# Substitutions in a minibinder for a DUF6440 protein

The target is a DUF6440 domain-containing protein from Bacillales.

Target sequence: MLFKKTNKEIEVDRFEVKSVQDIPSLGRITILVDRETGVHYMQTWVGTGGGVTPLLDEHGKVIIEKPFR

Starting binder sequence: SEVRRRAHVEFEVRDDFGKIHPATADIFEETFPDGSLAYSALPASPGIRAAAPFPLSARSVDEAVRQGKLLGSAMVILMARIRREAAQ

Backbone model:
Amino acid sequence: MLFKKTNKEIEVDRFEVKSVQDIPSLGRITILVDRETGVHYMQTWVGTGGGVTPLLDEHGKVIIEKPFR
Amino acid sequence: SEVRRRAHVEFEVRDDFGKIHPATADIFEETFPDGSLAYSALPASPGIRAAAPFPLSARSVDEAVRQGKLLGSAMVILMARIRREAAQ
Repeated sequence: MLFKKTNKEIEVDRFEVKSVQDIPSLGRITILVDRETGVHYMQTWVGTGGGVTPLLDEHGKVIIEKPFR
Repeated sequence: SEVRRRAHVEFEVRDDFGKIHPATADIFEETFPDGSLAYSALPASPGIRAAAPFPLSARSVDEAVRQGKLLGSAMVILMARIRREAAQ
């Protein structure tokens, strides 16, 4: 955690790794969930320089984990 | 820079539970002022898609198509696992 904040600062475990797959030609593909909002992200790491973006449902809305309703 | 869609691929993904999912990937090529190229892929399947293209290491459209299909397959497989667990 590099940010200086008192109360309400983001904890280091705010993002949960929900699923991971290693693909030799692409590196590591990870699905993360923001524990505070429930939003799901896909992240690529190594190999291609990486990227992170939200995952959307069939309605174009961000996918939110059921327990965060 | 200039971005063009160079390919739209349709394929099937088998998840860990035996279900077959249709999937697509759009392949984009970005041409920079110095003539260099970069590729990215935007994967989708019913009920899930990426909000923005992911950068690829590919150096050709054919390589980008292969990487895009792998990326889309991983997205579908991983999300199927998450959804199965959430339904428990």

Every structure and outcome described here is a model's prediction, not a laboratory measurement.

## The binder's contact strand and helix

Does the A50Q variant hold onto the target as well as the starting design, our first parent? No, it is predicted to hold far less well. Binder Ala50 sits on a strand, just grazing target Thr53, Pro54 and Leu55. With glutamine, the binder cannot be placed reliably, which suggests that a long polar side chain does not fit here.

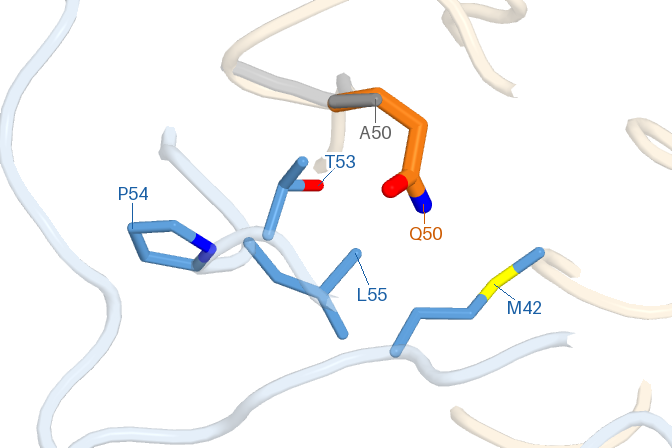
A50Q beside target Met42, Thr53, Pro54 and Leu55, with the old side chain gray, the new one orange and target residues blue. In every panel, a dashed line is a polar contact in that particular model; the text counts only contacts that most of the models share.

Does L70V give better affinity than the parent has? No, predicted affinity is poorer. On the binder's helix, Leu70 brushes target Ile23, Ser25 and Leu26. Valine actually settles against Ile23 and Leu26, so the contacts do not explain the loss. One possibility is that valine, which branches next to the backbone, suits a helix less well.

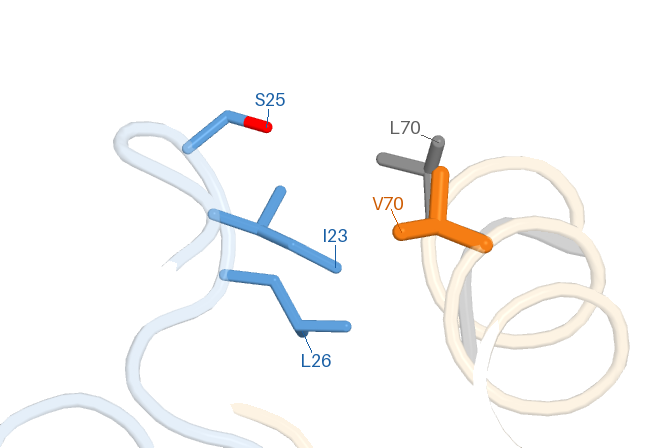
L70V beside target Ile23, Ser25 and Leu26.

Might the L71T variant be expected to bind more poorly? Yes, far poorer binding is expected. The binder's helical Leu71 rests on target Leu26 and Met42, whereas threonine leaves no dependable bound arrangement. Being shorter and polar, it probably cannot cover these hydrophobic side chains.

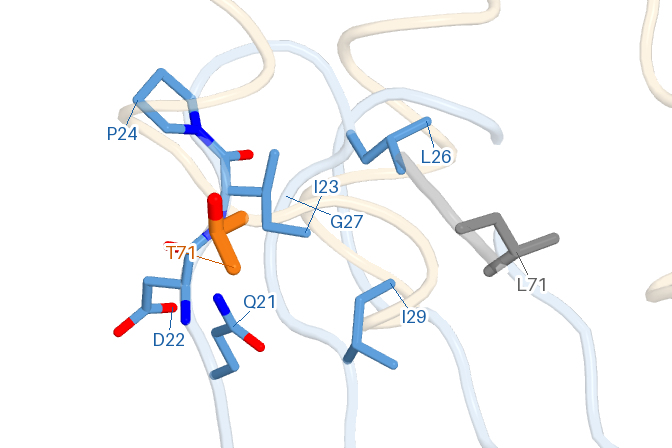
L71T laid onto the parent's pose, near target Ile23, Leu26 and Ile29.

Is A74L likely to make the binder stickier? No, it is predicted to be less sticky. Binder Ala74 presses its methyl group against target Ile29, and with leucine the binder's placement becomes uncertain. The helix may lie too close to the target to admit the extra bulk.

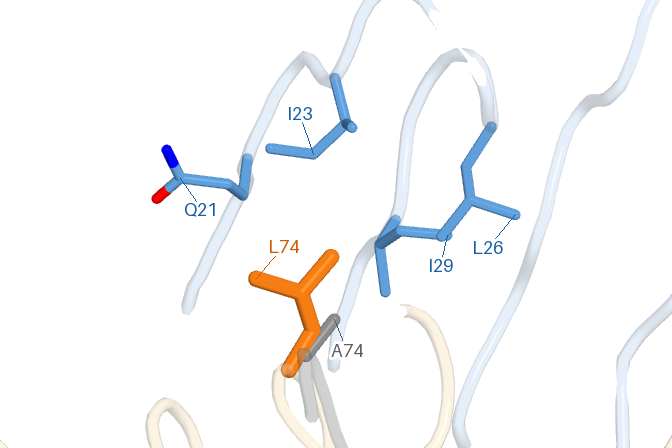
A74L beside target Gln21, Ile23, Leu26 and Ile29.

Does the I48V variant hold on as well as before? Yes, and in the model it holds even better. At this binder strand position, isoleucine and valine both lean on target Leu55 and Ile63, so the contacts reveal no clear cause. Valine suits strands and may fit the same hydrophobic patch more comfortably. This variant becomes the parent.

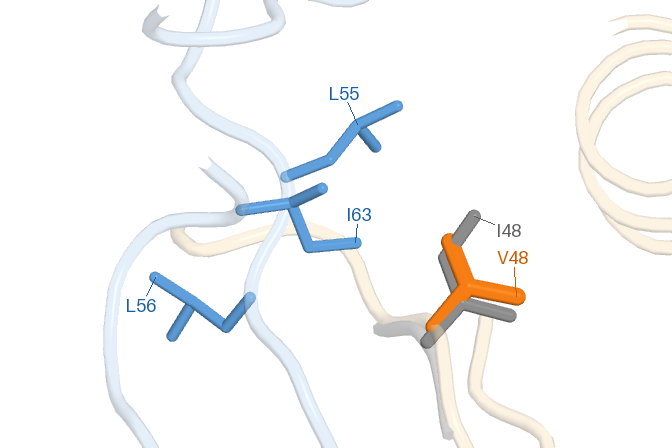
I48V beside target Leu55, Leu56 and Ile63.

## The helix's far end and the loops flanking the strand

Does L78I improve on the parent's affinity? No, computed affinity falls. Binder Leu78 spreads across target Ser19, Val20, Gln21, Ile29 and Ile31, while isoleucine keeps only Ser19 and Ile31. Other contacts slip too, including binder Ala74's with target Ile29. Since leucine and isoleucine are the same size, shape appears to matter.

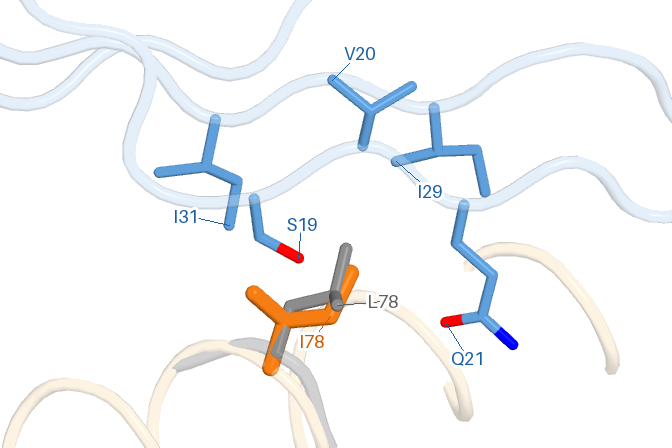
L78I beside target Ser19, Val20, Gln21, Ile29 and Ile31.

Might G47E be expected to weaken binding? Yes, weaker binding is predicted. Glycine and glutamate at this binder loop position both skim target Leu56, Asp57, Glu58 and Ile63. Although binder Arg49 gains a hydrogen bond to the target's Glu58 backbone, the new negative charge may be unwelcome near two acidic residues, or the loop may need glycine's flexibility.

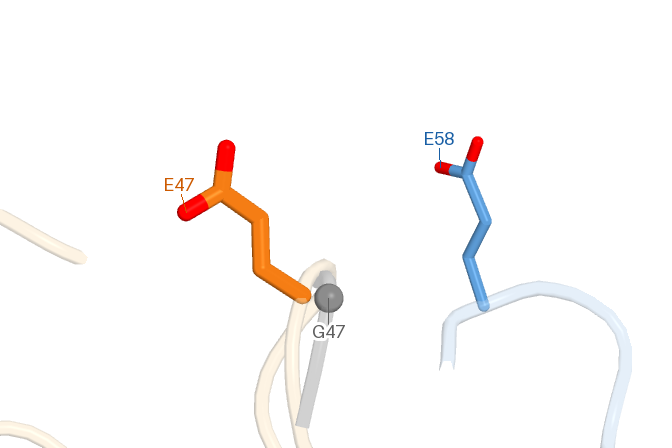
G47E beside target Glu58.

Is L78T likely to make the binder stickier? No, the model makes it less sticky. Threonine hydrogen-bonds to target Gln21 and still meets Ile31, but gives up leucine's packing against Ser19, Val20 and Ile29. The polar bond apparently cannot repay that lost coverage, echoing the isoleucine result.

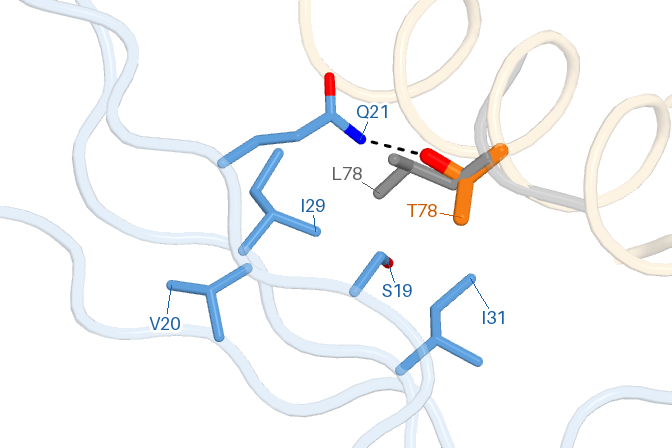
L78T beside target Ser19, Val20, Gln21, Ile29 and Ile31.

Does the A52T variant keep the parent's grip? No, its predicted grip is weaker. Binder Ala52, in the loop after the strand, makes a backbone hydrogen bond to target Thr53. Threonine keeps this and adds a side-chain bond to the same residue, so the contacts leave the decline unexplained. An added hydrogen bond need not help, since polar groups must shed water to form it.

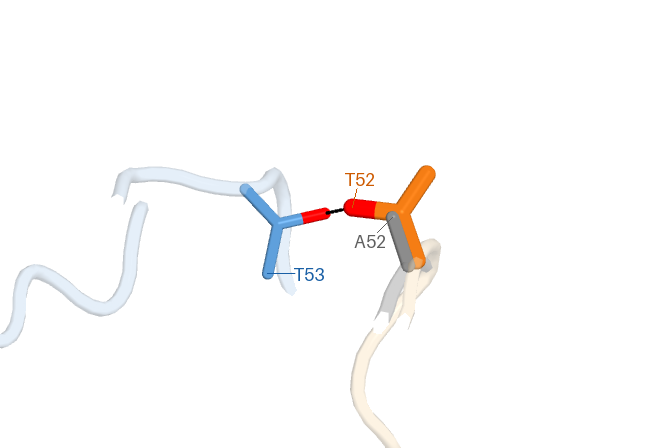
A52T beside target Thr53.

Does I82V give better affinity than the parent has? Yes, predicted affinity is better. Late in the binder's helix, Ile82 lies against target Lys18, Ser19 and Ile31. Valine keeps Lys18 and Ile31 and releases Ser19. Perhaps the smaller side chain lets the helix seat more easily, though the contacts do not show this. I82V joins I48V in the parent.

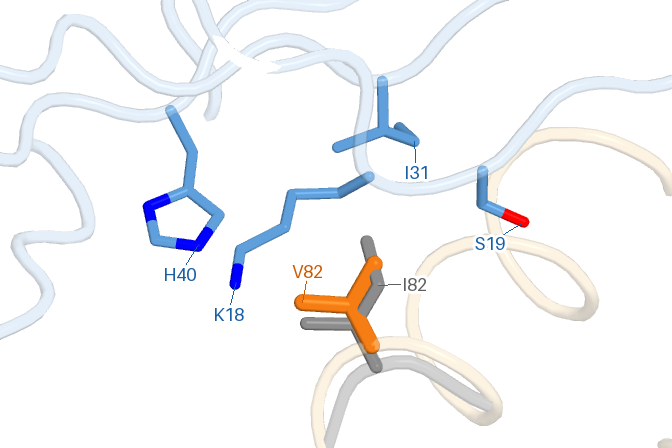
I82V beside target Lys18, Ser19, Ile31 and His40.

## Light contacts along the helix and strands

Might the L70D variant bind more poorly? No, binding is expected to be similar, and the parent stays. Like leucine, aspartate only grazes target Ile23, Ser25 and Leu26, although binder Pro55 loses its contact with target Gly50. Tolerance of a charge suggests that position 70 is fairly exposed and need not be hydrophobic.

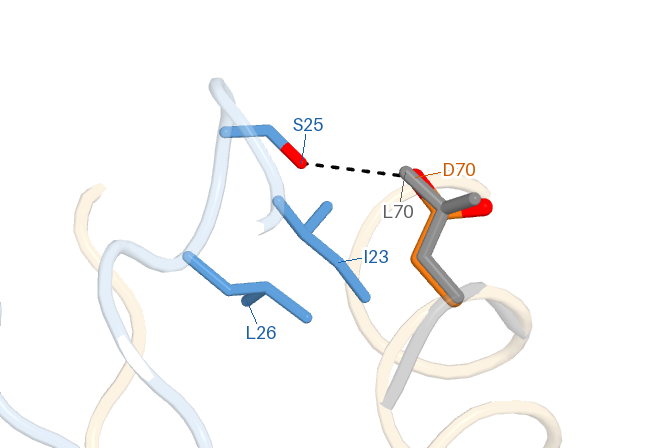
L70D beside target Ile23, Ser25 and Leu26.

Is A74G likely to make the binder stickier? No, predicted binding is about unchanged, so alanine remains. Glycine hardly reaches target Ile29, but binder Leu71 now meets that residue, and binder Leu70 meets target Ile23. These neighbors may compensate for the missing methyl. Position 74 seems to accept shrinking more readily than growing.

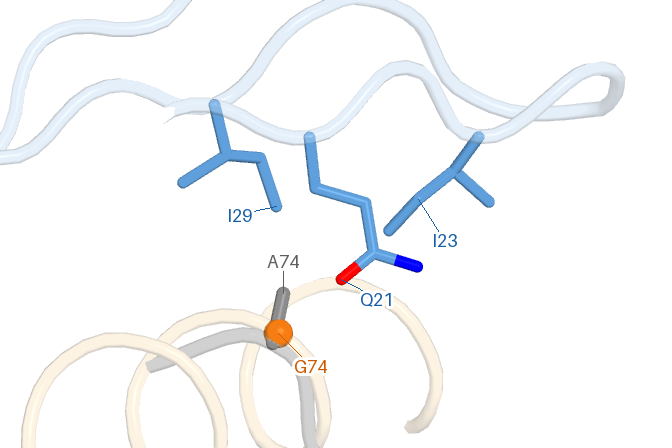
A74G beside target Gln21, Ile23 and Ile29.

Does the A50F variant hold on as well as the parent? No, its modelled hold is far weaker. Phenylalanine engages target Met42, Thr53 and Leu55, where alanine makes little contact. However, the binder's adjoining loop pays: Ala52 loses its hydrogen bond to target Thr53, Phe54 leaves target Met42, and Pro55 leaves target Gly50. Together with A50Q, this suggests that bulk here crowds the interface.

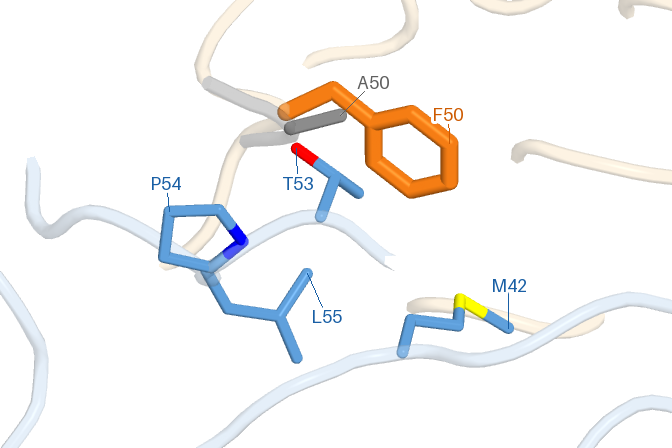
A50F beside target Met42, Thr53, Pro54 and Leu55.

Does R83E raise affinity above the parent's? No, computed affinity is about equal, and arginine stays. The binder's helical Arg83 brushes target Ile63, while glutamate finds no lasting partner. Nearby, binder Met79 picks up target Leu55. That a charge reversal matters so little suggests a peripheral position.

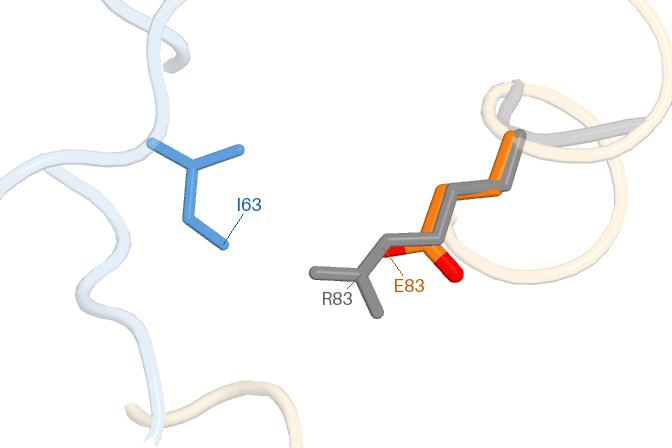
R83E beside target Ile63.

Might V48A be expected to weaken binding? No, predicted binding is similar. Alanine gives up valine's packing against target Leu55 and Ile63, but binder Met79 reaches Leu55 and may make up for it. Position 48 seems to need no more bulk than valine, which the parent keeps.

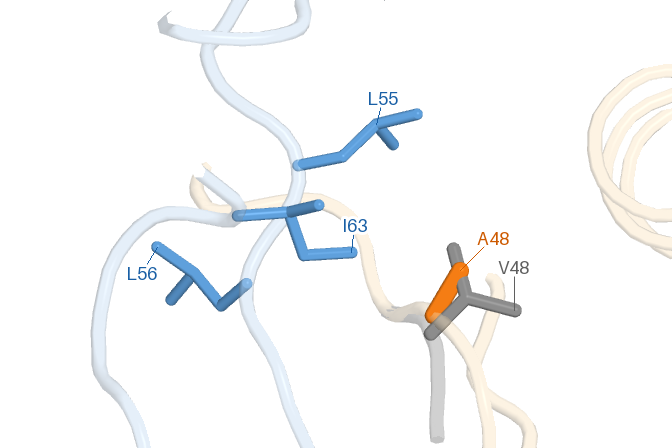
V48A beside target Leu55, Leu56 and Ile63.

Is P43D likely to make the binder stickier? No, it is predicted to be far less sticky. Pro43, on another binder strand, just reaches target Met42. Aspartate makes no consistent contact, and binder Leu71 gains target Ile29. These small shifts do not explain so large a loss. A charge near hydrophobic residues, or the removal of proline's rigidity, might unsettle the binder itself.

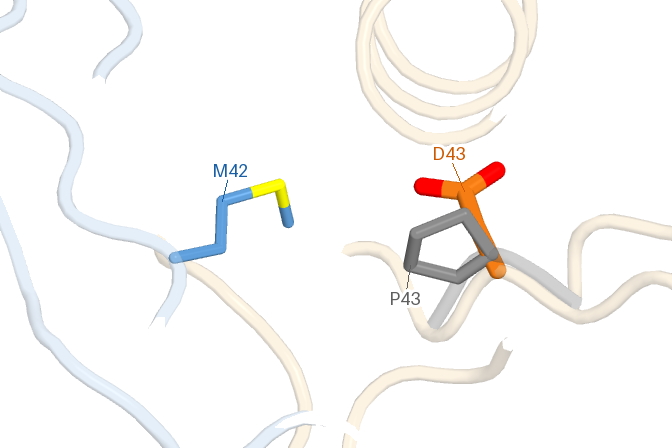
P43D beside target Met42.

## The loop over target Met42 and Thr44

Does the F54M variant hold on as well as before? Yes, and it is predicted to hold even better. In this binder loop, methionine covers the same target residues as phenylalanine: Met42, Thr44, Gly51, Val52 and Thr53. Meanwhile, binder Gln67 gains a hydrogen bond to the target's Ser25 backbone, and binder Leu71 meets target Ile29. Trading a rigid ring for a flexible chain may let the helix settle. F54M is carried forward.

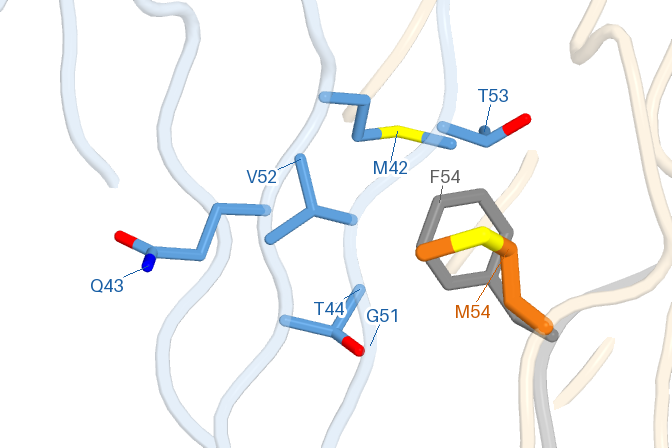
F54M beside target Met42, Thr44, Gly51, Val52 and Thr53.

Does M54Q give better affinity than this new parent has? No, predicted affinity is about equal, so methionine stays. Glutamine loses target Met42 and Val52, but keeps Thr44, Gly51 and Thr53 and hydrogen-bonds to Thr44. Binder Ala51 also gains a backbone hydrogen bond to target Thr53. With a similarly slender side chain, polar bonds may offset the lost packing.

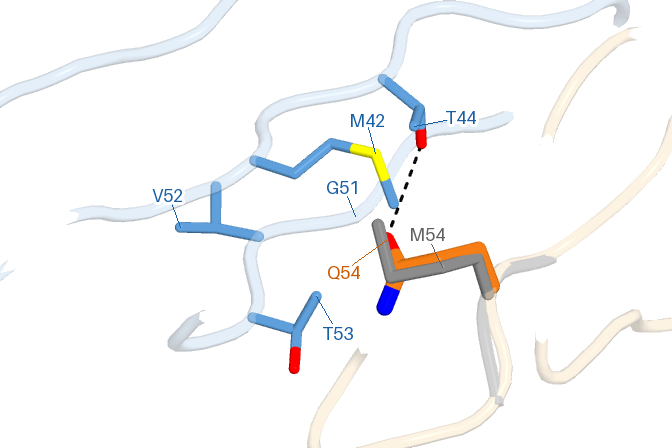
M54Q beside target Met42, Thr44, Gly51, Val52 and Thr53.

## The whole interface

The best design carries I48V+F54M+I82V. It is predicted to bind far better than the starting design, and its interface is modelled with confidence.

Final binder sequence: SEVRRRAHVEFEVRDDFGKIHPATADIFEETFPDGSLAYSALPASPGVRAAAPMPLSARSVDEAVRQGKLLGSAMVILMARVRREAAQ

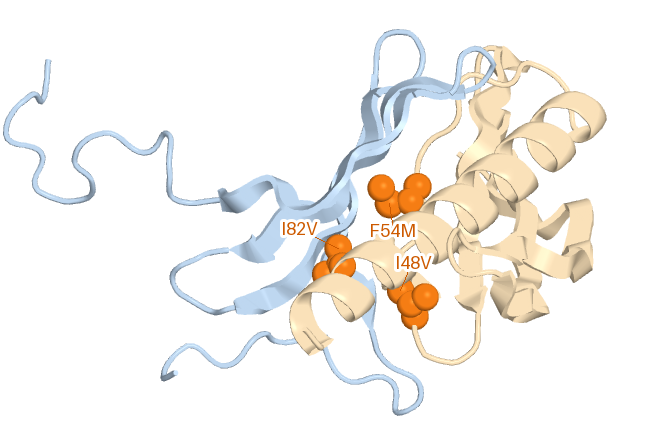
The final complex, with the target pale blue, the binder pale orange and the side chains of I48V+F54M+I82V as orange spheres.

The predictions favor a binder that lays a hydrophobic helix face across the target's strands. Binder Leu71 and Met75 cover target Met42, Leu78 spans the patch around target Ile29 and Ile31, and Met79 meets target His40 and Ile63. Leucine is preferred over the alternatives tried at 71 and 78, alanine or glycine at 74, and valine over isoleucine at 82.

Alongside the helix, binder Arg49 and Ala51 pair their backbones with target Leu56 and Pro54, and binder Ala52 bonds to target Thr53. Here the predictions favor valine or alanine at binder position 48, alanine at 50, and a flexible methionine or glutamine at 54.

They disfavor bulk at binder positions 50 and 74, acidic replacements for Pro43 and Gly47, threonine at 52 and valine at 70, while tolerating a negative charge at 70 and 83. Overall, this target is predicted to reward side chains that fit the available space more than ones that simply add contacts.